Engineer: A lone phenylalanine sits among the charged and polar side chains of a helical site on this target, a HEPN domain-containing protein from Burkholderiaceae.

The target sequence is: MVSLDDLAAYGIELVKADASELQLRNGTGRLYYVAFHLCDQAGEEHCNPLPTQEGKDKGMHERAYLRLEGHCKEPTISNSRLKIICQKARDMRELRTRADYHLDDKFEYDDAREAQQLLFMIRREFKEVQRQLDSAKKKLSQPPEAK

The starting minibinder is: MASYRERILAEAEELEAEEDAILDAAEDPDVREYLAAAFTEVLKVFDLGEPTVEAGLEELDRLEREFQASAGPEQRRIYRFVFDLGRRRYRKID

Predicted starting complex, target first:
């Protein structure tokens, strides 16, 4: 069994200043895979299904982002935060596309390091989402102030 | 055997535990927001993992200086507090 945390750790190990270009490209791909699945899992947990017409002609990854940023059913989760998460995931997808398919283009340490930073920020944003959910549950269990 | 990166991540986990306790105790939403922002900046340095402890401490100092140029007194005090926690944790990596 491999967790998303295990996969992130593996991808981060490939992003070193002395890494080969192949290691940098592969690390970027592993880091993007983690970001995609975090977003997909959040969509399954917190969102209504993406309407069929909205998802028409979109790939699997784009449908996950459209669902997460536009169809969240949790009133305590900030929609602007979800849009930020999805924007960062799409930025990582562009880096992964360069890493996987543009083999003649430069792909340097700073490109892979950008993917690592984007994933870090996505993970921090999801931690804040969870804190907001936990805080909302706590407030609902407390009586409102009398005045 | 714990690698250098594994030791960085262990200290980051301890810093995250401190963050959870500090944010839970924060009653003022503006203070909580400043704390959360400062912890994110500090933890970013742990996540990227500079090649040496000295480089990591230099990056923490650089980030705090950038922030101080534009921050008010309350934000500066909160960032100093969090960055001091980060530096103490980063020194433990060695």
């Amino acid at each position: 069994m491999v967790s998303l945390d295990d996969l992130a750790a593996y991808g981060i190990e490939l992003v070193k200043a002395d890494a080969s270009e192949l290691q940098l490209r592969n690390g970027t791909g592993r880091l993007y895979y983690v970001a995609f699945h975090l977003c997909d899992q959040a969509g399954e947990e917190h969102c209504n299904p993406l309407p069929t017409q909205e998802g028409k002609d979109k790939g699997m990854h784009e449908r996950a982002y459209l669902r997460l940023e536009g169809h969240c059913k949790e009133p305590t989760i900030s929609n602007s935060r979800l849009k930020i998460i999805c924007q960062k995931a799409r930025d990582m997808r562009e880096l992964r596309t360069r890493a996987d398919y543009h083999l003649d283009d430069k792909f340097e340490y700073d490109d892979a390091r950008e993917a690592q930073q984007l994933l870090f920020m996505i993970r921090r944003e999801f931690k804040e989402v969870q804190r907001q959910l936990d805080s909302a549950k706590k407030k609902l269990s407390q009586p409102p102030e009398a005045k | 055997m714990a690698s250098y990166r594994e030791r960085i991540l262990a200290e980051a986990e301890e810093l995250e535990a401190e963050e959870d306790a500090i944010l839970d105790a924060a009653e003022d939403p503006d203070v909580r927001e400043y704390l959360a922002a400062a912890f994110t900046e500090v933890l970013k340095v742990f996540d990227l993992g500079e090649p040496t402890v000295e480089a990591g401490l230099e990056e923490l100092d650089r980030l705090e200086r950038e922030f101080q140029a534009s921050a008010g007194p309350e934000q500066r005090r909160i960032y100093r507090f969090v960055f001091d926690l980060g530096r103490r944790r980063y020194r433990k990596i060695d």

How do they meet?

Analyst: Every structure here is a model, and every verdict on binding is a prediction drawn from a modeled interface. The binder has 94 residues, so numbers above that belong to the target. The phenylalanine is F120. The binder's second helix lies against it, Q116, Q117, M121 and R124, while acids on its first helix pair with R124, K127 and R131.

Engineer: What happens with K to G at position 44 and D to Y at position 47?

Analyst: Computed binding goes down. Both positions rest on F120 from the second helix. Y47 keeps that contact and the backbone hydrogen bond to Q116, but G44 only grazes the ring. Lost packing may contribute, though the mutations aren't separated. The start remains the working design.

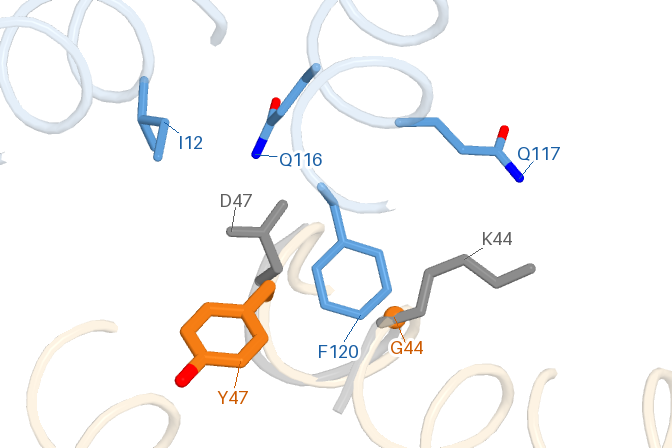
D47Y and K44G near target Q116, Q117 and F120, with old side chains gray, new ones orange and target residues blue. Only one of the repeated predictions is pictured each time, with dashes for its possible hydrogen bonds; a bond that most other predictions lack is treated as absent in the text.

Engineer: And R to H at position 32 with A to H at position 36?

Analyst: The pair is expected to help. R32 forms a salt bridge with E128 but sits near the like charge of R131, whereas H32 hydrogen-bonds to both. A36 hardly reaches R124; H36 lies against R124 and E128 and hydrogen-bonds to E125. Binder E33 also gains a salt bridge to target R81. Largely neutral, polar rings plausibly suit this mix of charges, and both join the working design.

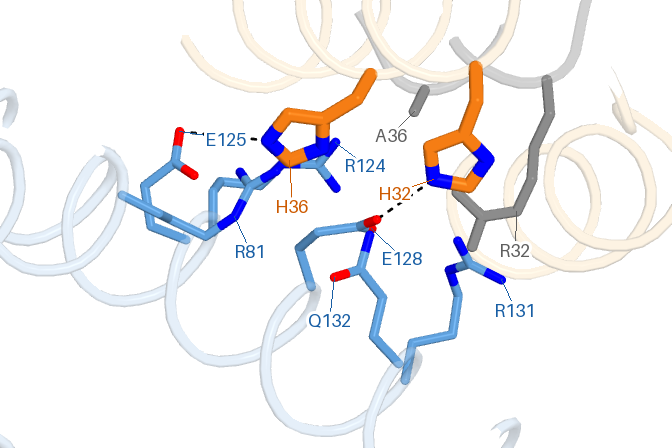
R32H and A36H near target R124, E125, E128 and R131.

Engineer: What about E to A at position 16, F to K at position 39 and K to S at position 44?

Analyst: Computed binding drops sharply, with no reliable placement of the binder. In the working design, K44 rests on Q117 and F120, while E16 and F39 only skim the target. A lysine at 39 might repel R124 or disturb the binder's fold, but that is conjecture.

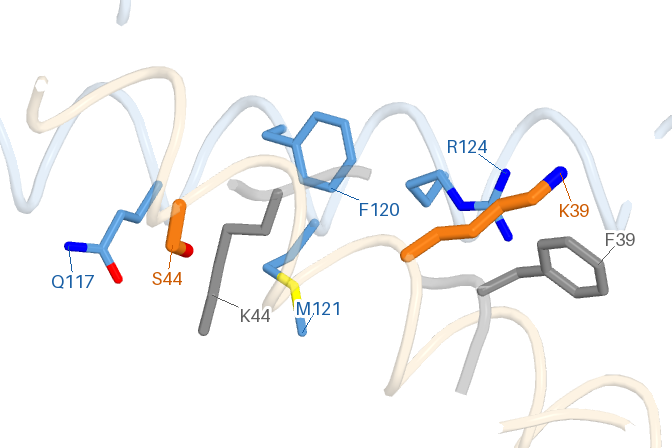
F39K and K44S laid onto the earlier pose, near target Q117, F120, M121 and R124.

Engineer: How does D to Q at position 24 fare with T to Y at position 40?

Analyst: They are expected to hurt badly. On the first helix, Q24 loses the aspartate's salt bridge to R131. T40 fits against M121 and R124 and hydrogen-bonds to R124; Y40 lies against F120 and R124 without that bond. The binder shifts, weakening the contacts of E33 and H36, perhaps because tyrosine is too bulky here.

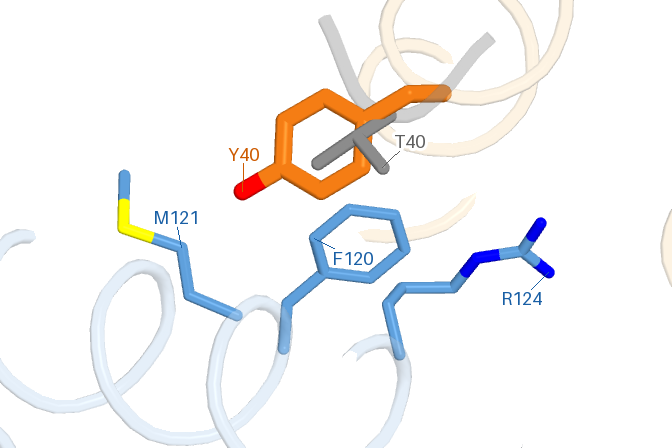
T40Y near target F120, M121 and R124.

Engineer: Take E to R at position 16 and E to D at position 19.

Analyst: Computed binding falls steeply, and the model finds no convincing pose. E19 normally pairs with R124, and aspartate may be too short for that. R16 also brings positive charge toward R124 and K127. Either could be responsible.

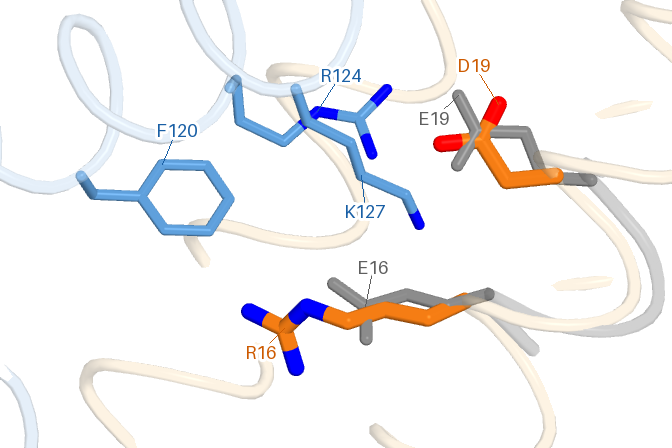
E16R and E19D laid onto the earlier pose, near target F120, R124 and K127.

Engineer: What of D to W at position 47 and L to D at position 48?

Analyst: These are expected to hurt a great deal. W47 still meets F120 but drops the hydrogen bonds to Q116. D48 hydrogen-bonds to R113 and Q117, yet surrenders the leucine's packing against R113, Q116 and Q117. This end of the second helix seems to prefer the acid at 47 and the hydrophobic side chain at 48.

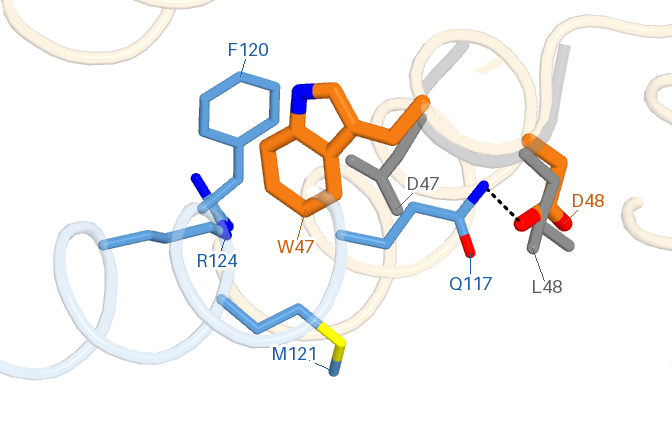
D47W and L48D near target Q117, F120, M121 and R124, with the old binder laid onto the new pose.

Engineer: Suppose we have D to Y at position 20 and D to P at position 47.

Analyst: Computed binding goes far down. Y20 trades a salt bridge with K127 for packing on R131. P47 touches F120 but loses the bonds to Q116, and proline can distort a helix. A new salt bridge from binder E16 to K127 evidently doesn't compensate.

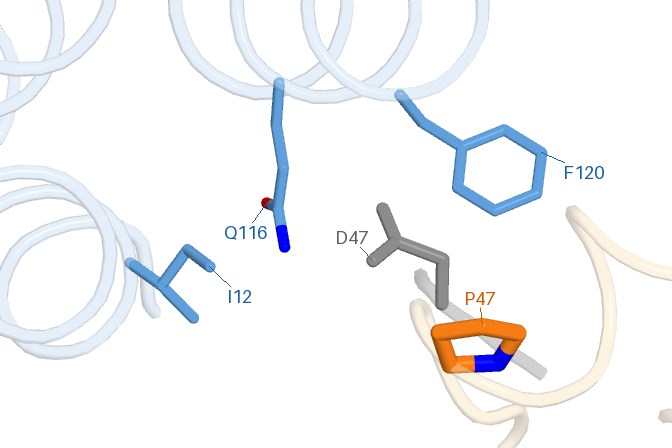
D47P near target I12, Q116 and F120.

Engineer: And I to V at position 8, E to G at position 41 and R to E at position 77?

Analyst: Computed binding goes up, and the working design takes all three. None of the new residues contacts the target steadily, and of the old ones only E41 brushes M121. Elsewhere, H36 settles against E125, K44 hydrogen-bonds to Q117 and L48 makes a backbone hydrogen bond with R113. The effect looks indirect, with no single mutation to credit.

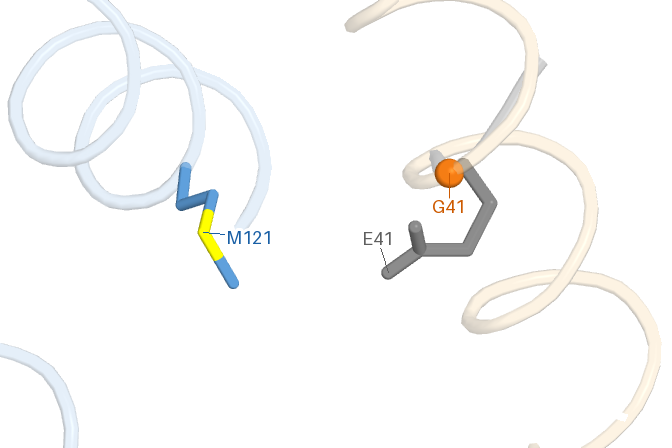
E41G near target M121.

Engineer: What does H to F at position 32 do?

Analyst: It is expected to hurt severely. Phenylalanine rests against E128 but cannot make the histidine's hydrogen bond to it. H36 also loses its packing on R124 and its bond to E125. Since this mutation comes alone, it suggests the position needs polar atoms as well as a ring.

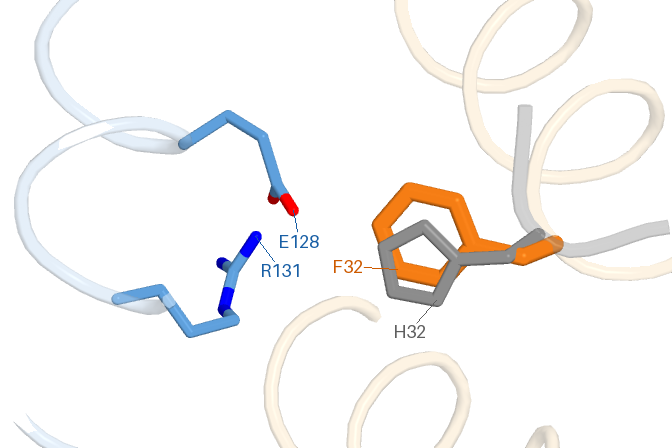
H32F near target E128 and R131.

Engineer: How about K to V at position 44?

Analyst: This is expected to help, so the working design now carries V44. Valine gives up the lysine's hydrogen bond to Q117, keeps the packing on Q117 and F120, and reaches M121. A compact hydrophobic side chain probably suits the greasy patch around the phenylalanine better than a flexible charged one.

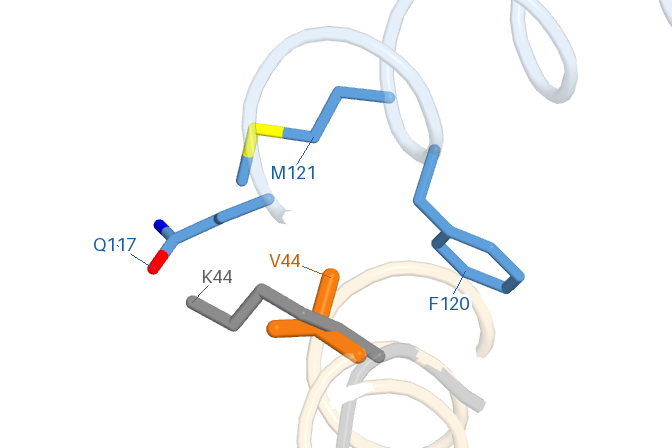
K44V near target Q117, F120 and M121.

Engineer: What follows from E to H at position 16 with G to L at position 49?

Analyst: A large fall in computed binding. Position 16 stays marginal, moving from the edge of F120 and K127 to that of R124. In the loop after the second helix, G49 makes a backbone hydrogen bond with R113 that L49 loses, possibly because glycine allows a turn leucine resists. H36 also slips from R124 and E125.

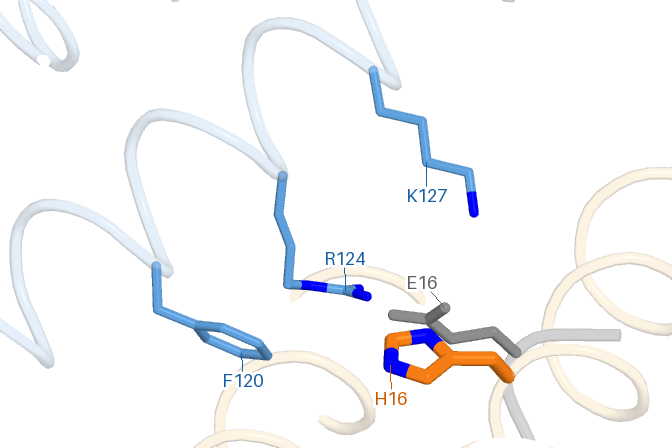
E16H near target F120, R124 and K127.

Engineer: Consider A to N at position 37 and G to T at position 72.

Analyst: Computed binding goes up, and both enter the working design. N37, on the second helix, just reaches E125, while T72 sits in a loop with no lasting target contact. Binder E33 no longer crowds the like charge of E128, which may help, although V44 loses M121. The contacts explain little of this gain.

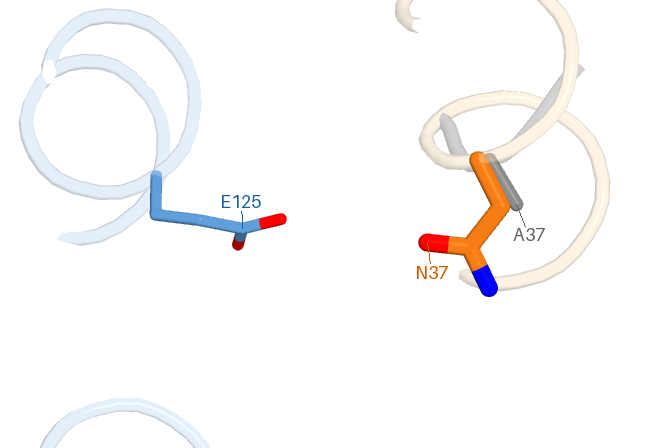
A37N near target E125.

Engineer: What about R to Q at position 5 and V to A at position 44?

Analyst: Together they are expected to hurt. Q5 loses the arginine's faint contact with target I12 and Q116. A44 keeps F120 but no longer reaches Q117, and H36 and L43 come away from R124. Alanine may be too small, as glycine and serine may be, but none of them is tried alone.

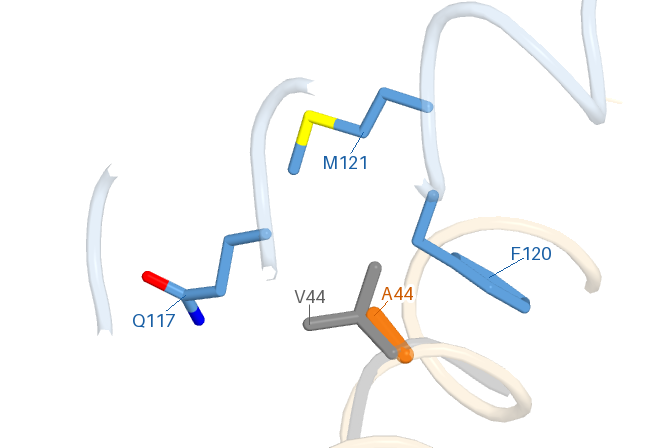
V44A near target Q117, F120 and M121.

Engineer: And E to A at position 16, D to L at position 24 and E to K at position 33?

Analyst: Computed binding goes down heavily. Position 16 only skims K127 either way, but L24 loses the salt bridge to R131 and K33 loses the one to target R81. Removing acids that face arginines is the likely cost.

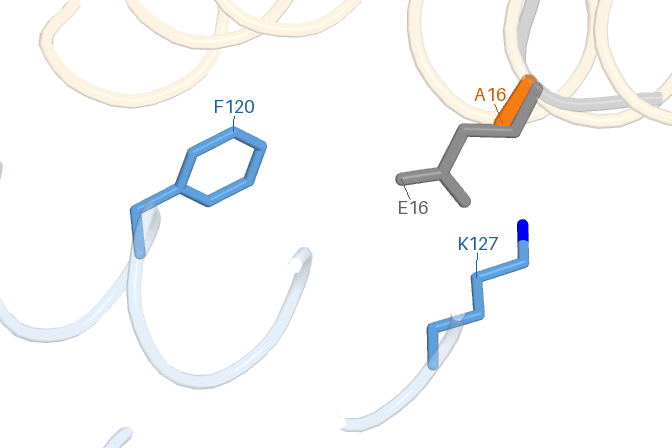
E16A near target F120 and K127.

Engineer: What does E to I at position 33 do by itself?

Analyst: It is expected to hurt greatly. Isoleucine makes no stable target contact, and the salt bridge to target R81 disappears. With no other mutation involved, this argues that the glutamate matters even when no opposite charge replaces it.

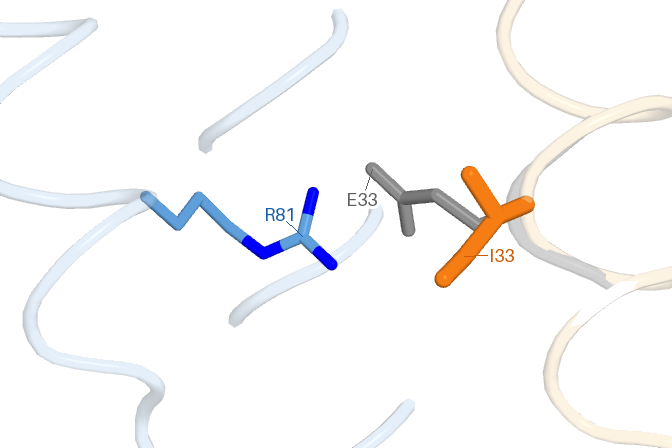
E33I near target R81.

Engineer: How does D to M at position 47 fare?

Analyst: Computed binding goes down. Methionine lies against Q116, Q117 and F120 but loses the aspartate's hydrogen bonds to Q116, and L48 loses its packing there too. Extra hydrophobic contact apparently cannot replace them. The designs with tyrosine, tryptophan or proline here also all lack the aspartate's side chain for bonding to Q116.

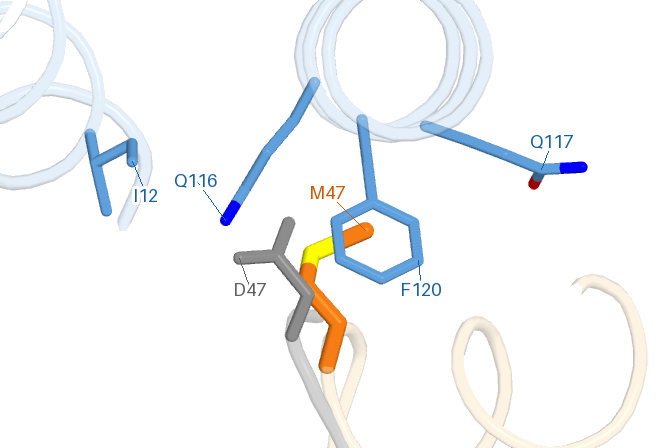
D47M near target I12, Q116, Q117 and F120.

Engineer: And R to W at position 5 with G to W at position 49?

Analyst: Computed binding drops a long way. W5 loses the light touch on target I12 and Q116. W49 only grazes target K16 and R113, without the glycine's backbone hydrogen bond, and L43 leaves R124. As with leucine, a large side chain may not fit this loop, though the companion mutation could contribute.

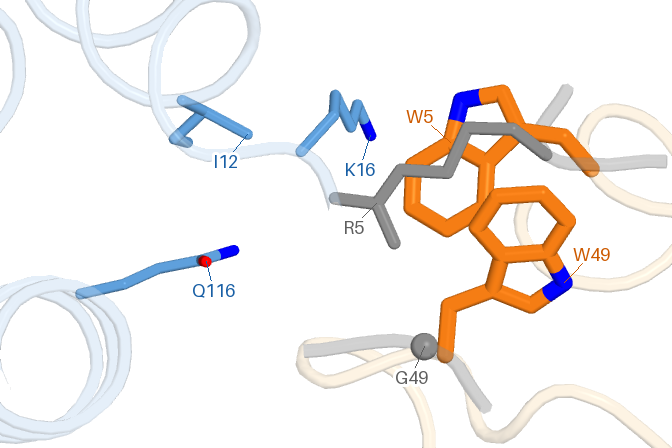
G49W and R5W near target I12, K16 and Q116.

Engineer: Which design comes out best overall?

Analyst: The working design with V8, H32, H36, N37, G41, V44, T72 and E77. Its computed binding is far above the start's, and its predicted interface is confident.

Its sequence is: MASYRERVLAEAEELEAEEDAILDAAEDPDVHEYLHNAFTGVLVVFDLGEPTVEAGLEELDRLEREFQASATPEQREIYRFVFDLGRRRYRKID

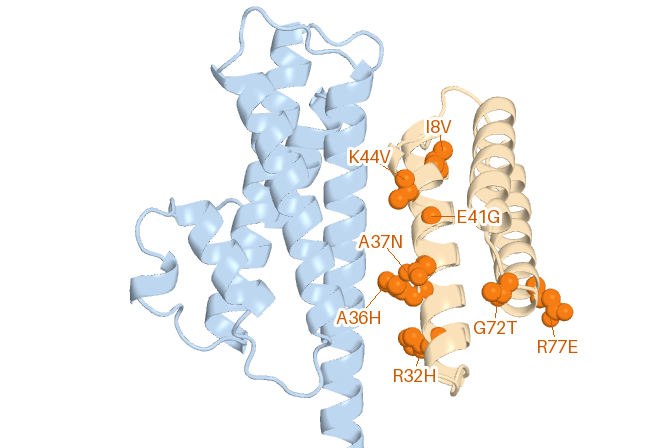
The whole final complex, with the target pale blue, the binder pale orange and side chains that differ from the start as orange spheres.

Engineer: So what does this target want from a binder?

Analyst: The predictions favor a hydrophobic center with polar edges. Binder L43 and V44 cover F120, T40 fits against M121 and R124, and L48 lies along R113, Q116 and Q117. D47 bonds to Q116, while G49 and E50 hold R113. Acids at binder positions 19, 20, 24 and 33 meet target R124, K127, R131 and R81, with L23 also resting on R131. Histidines at 32 and 36 hydrogen-bond to E128 and E125.

The clearest things to avoid, from single mutations, are nonpolar replacements for H32, E33 or D47. Less certainly, since the evidence comes from combined mutations, the predictions disfavor bulk at 40 or 49, very small residues at 44, an acid at 48, and altering the first helix's acids.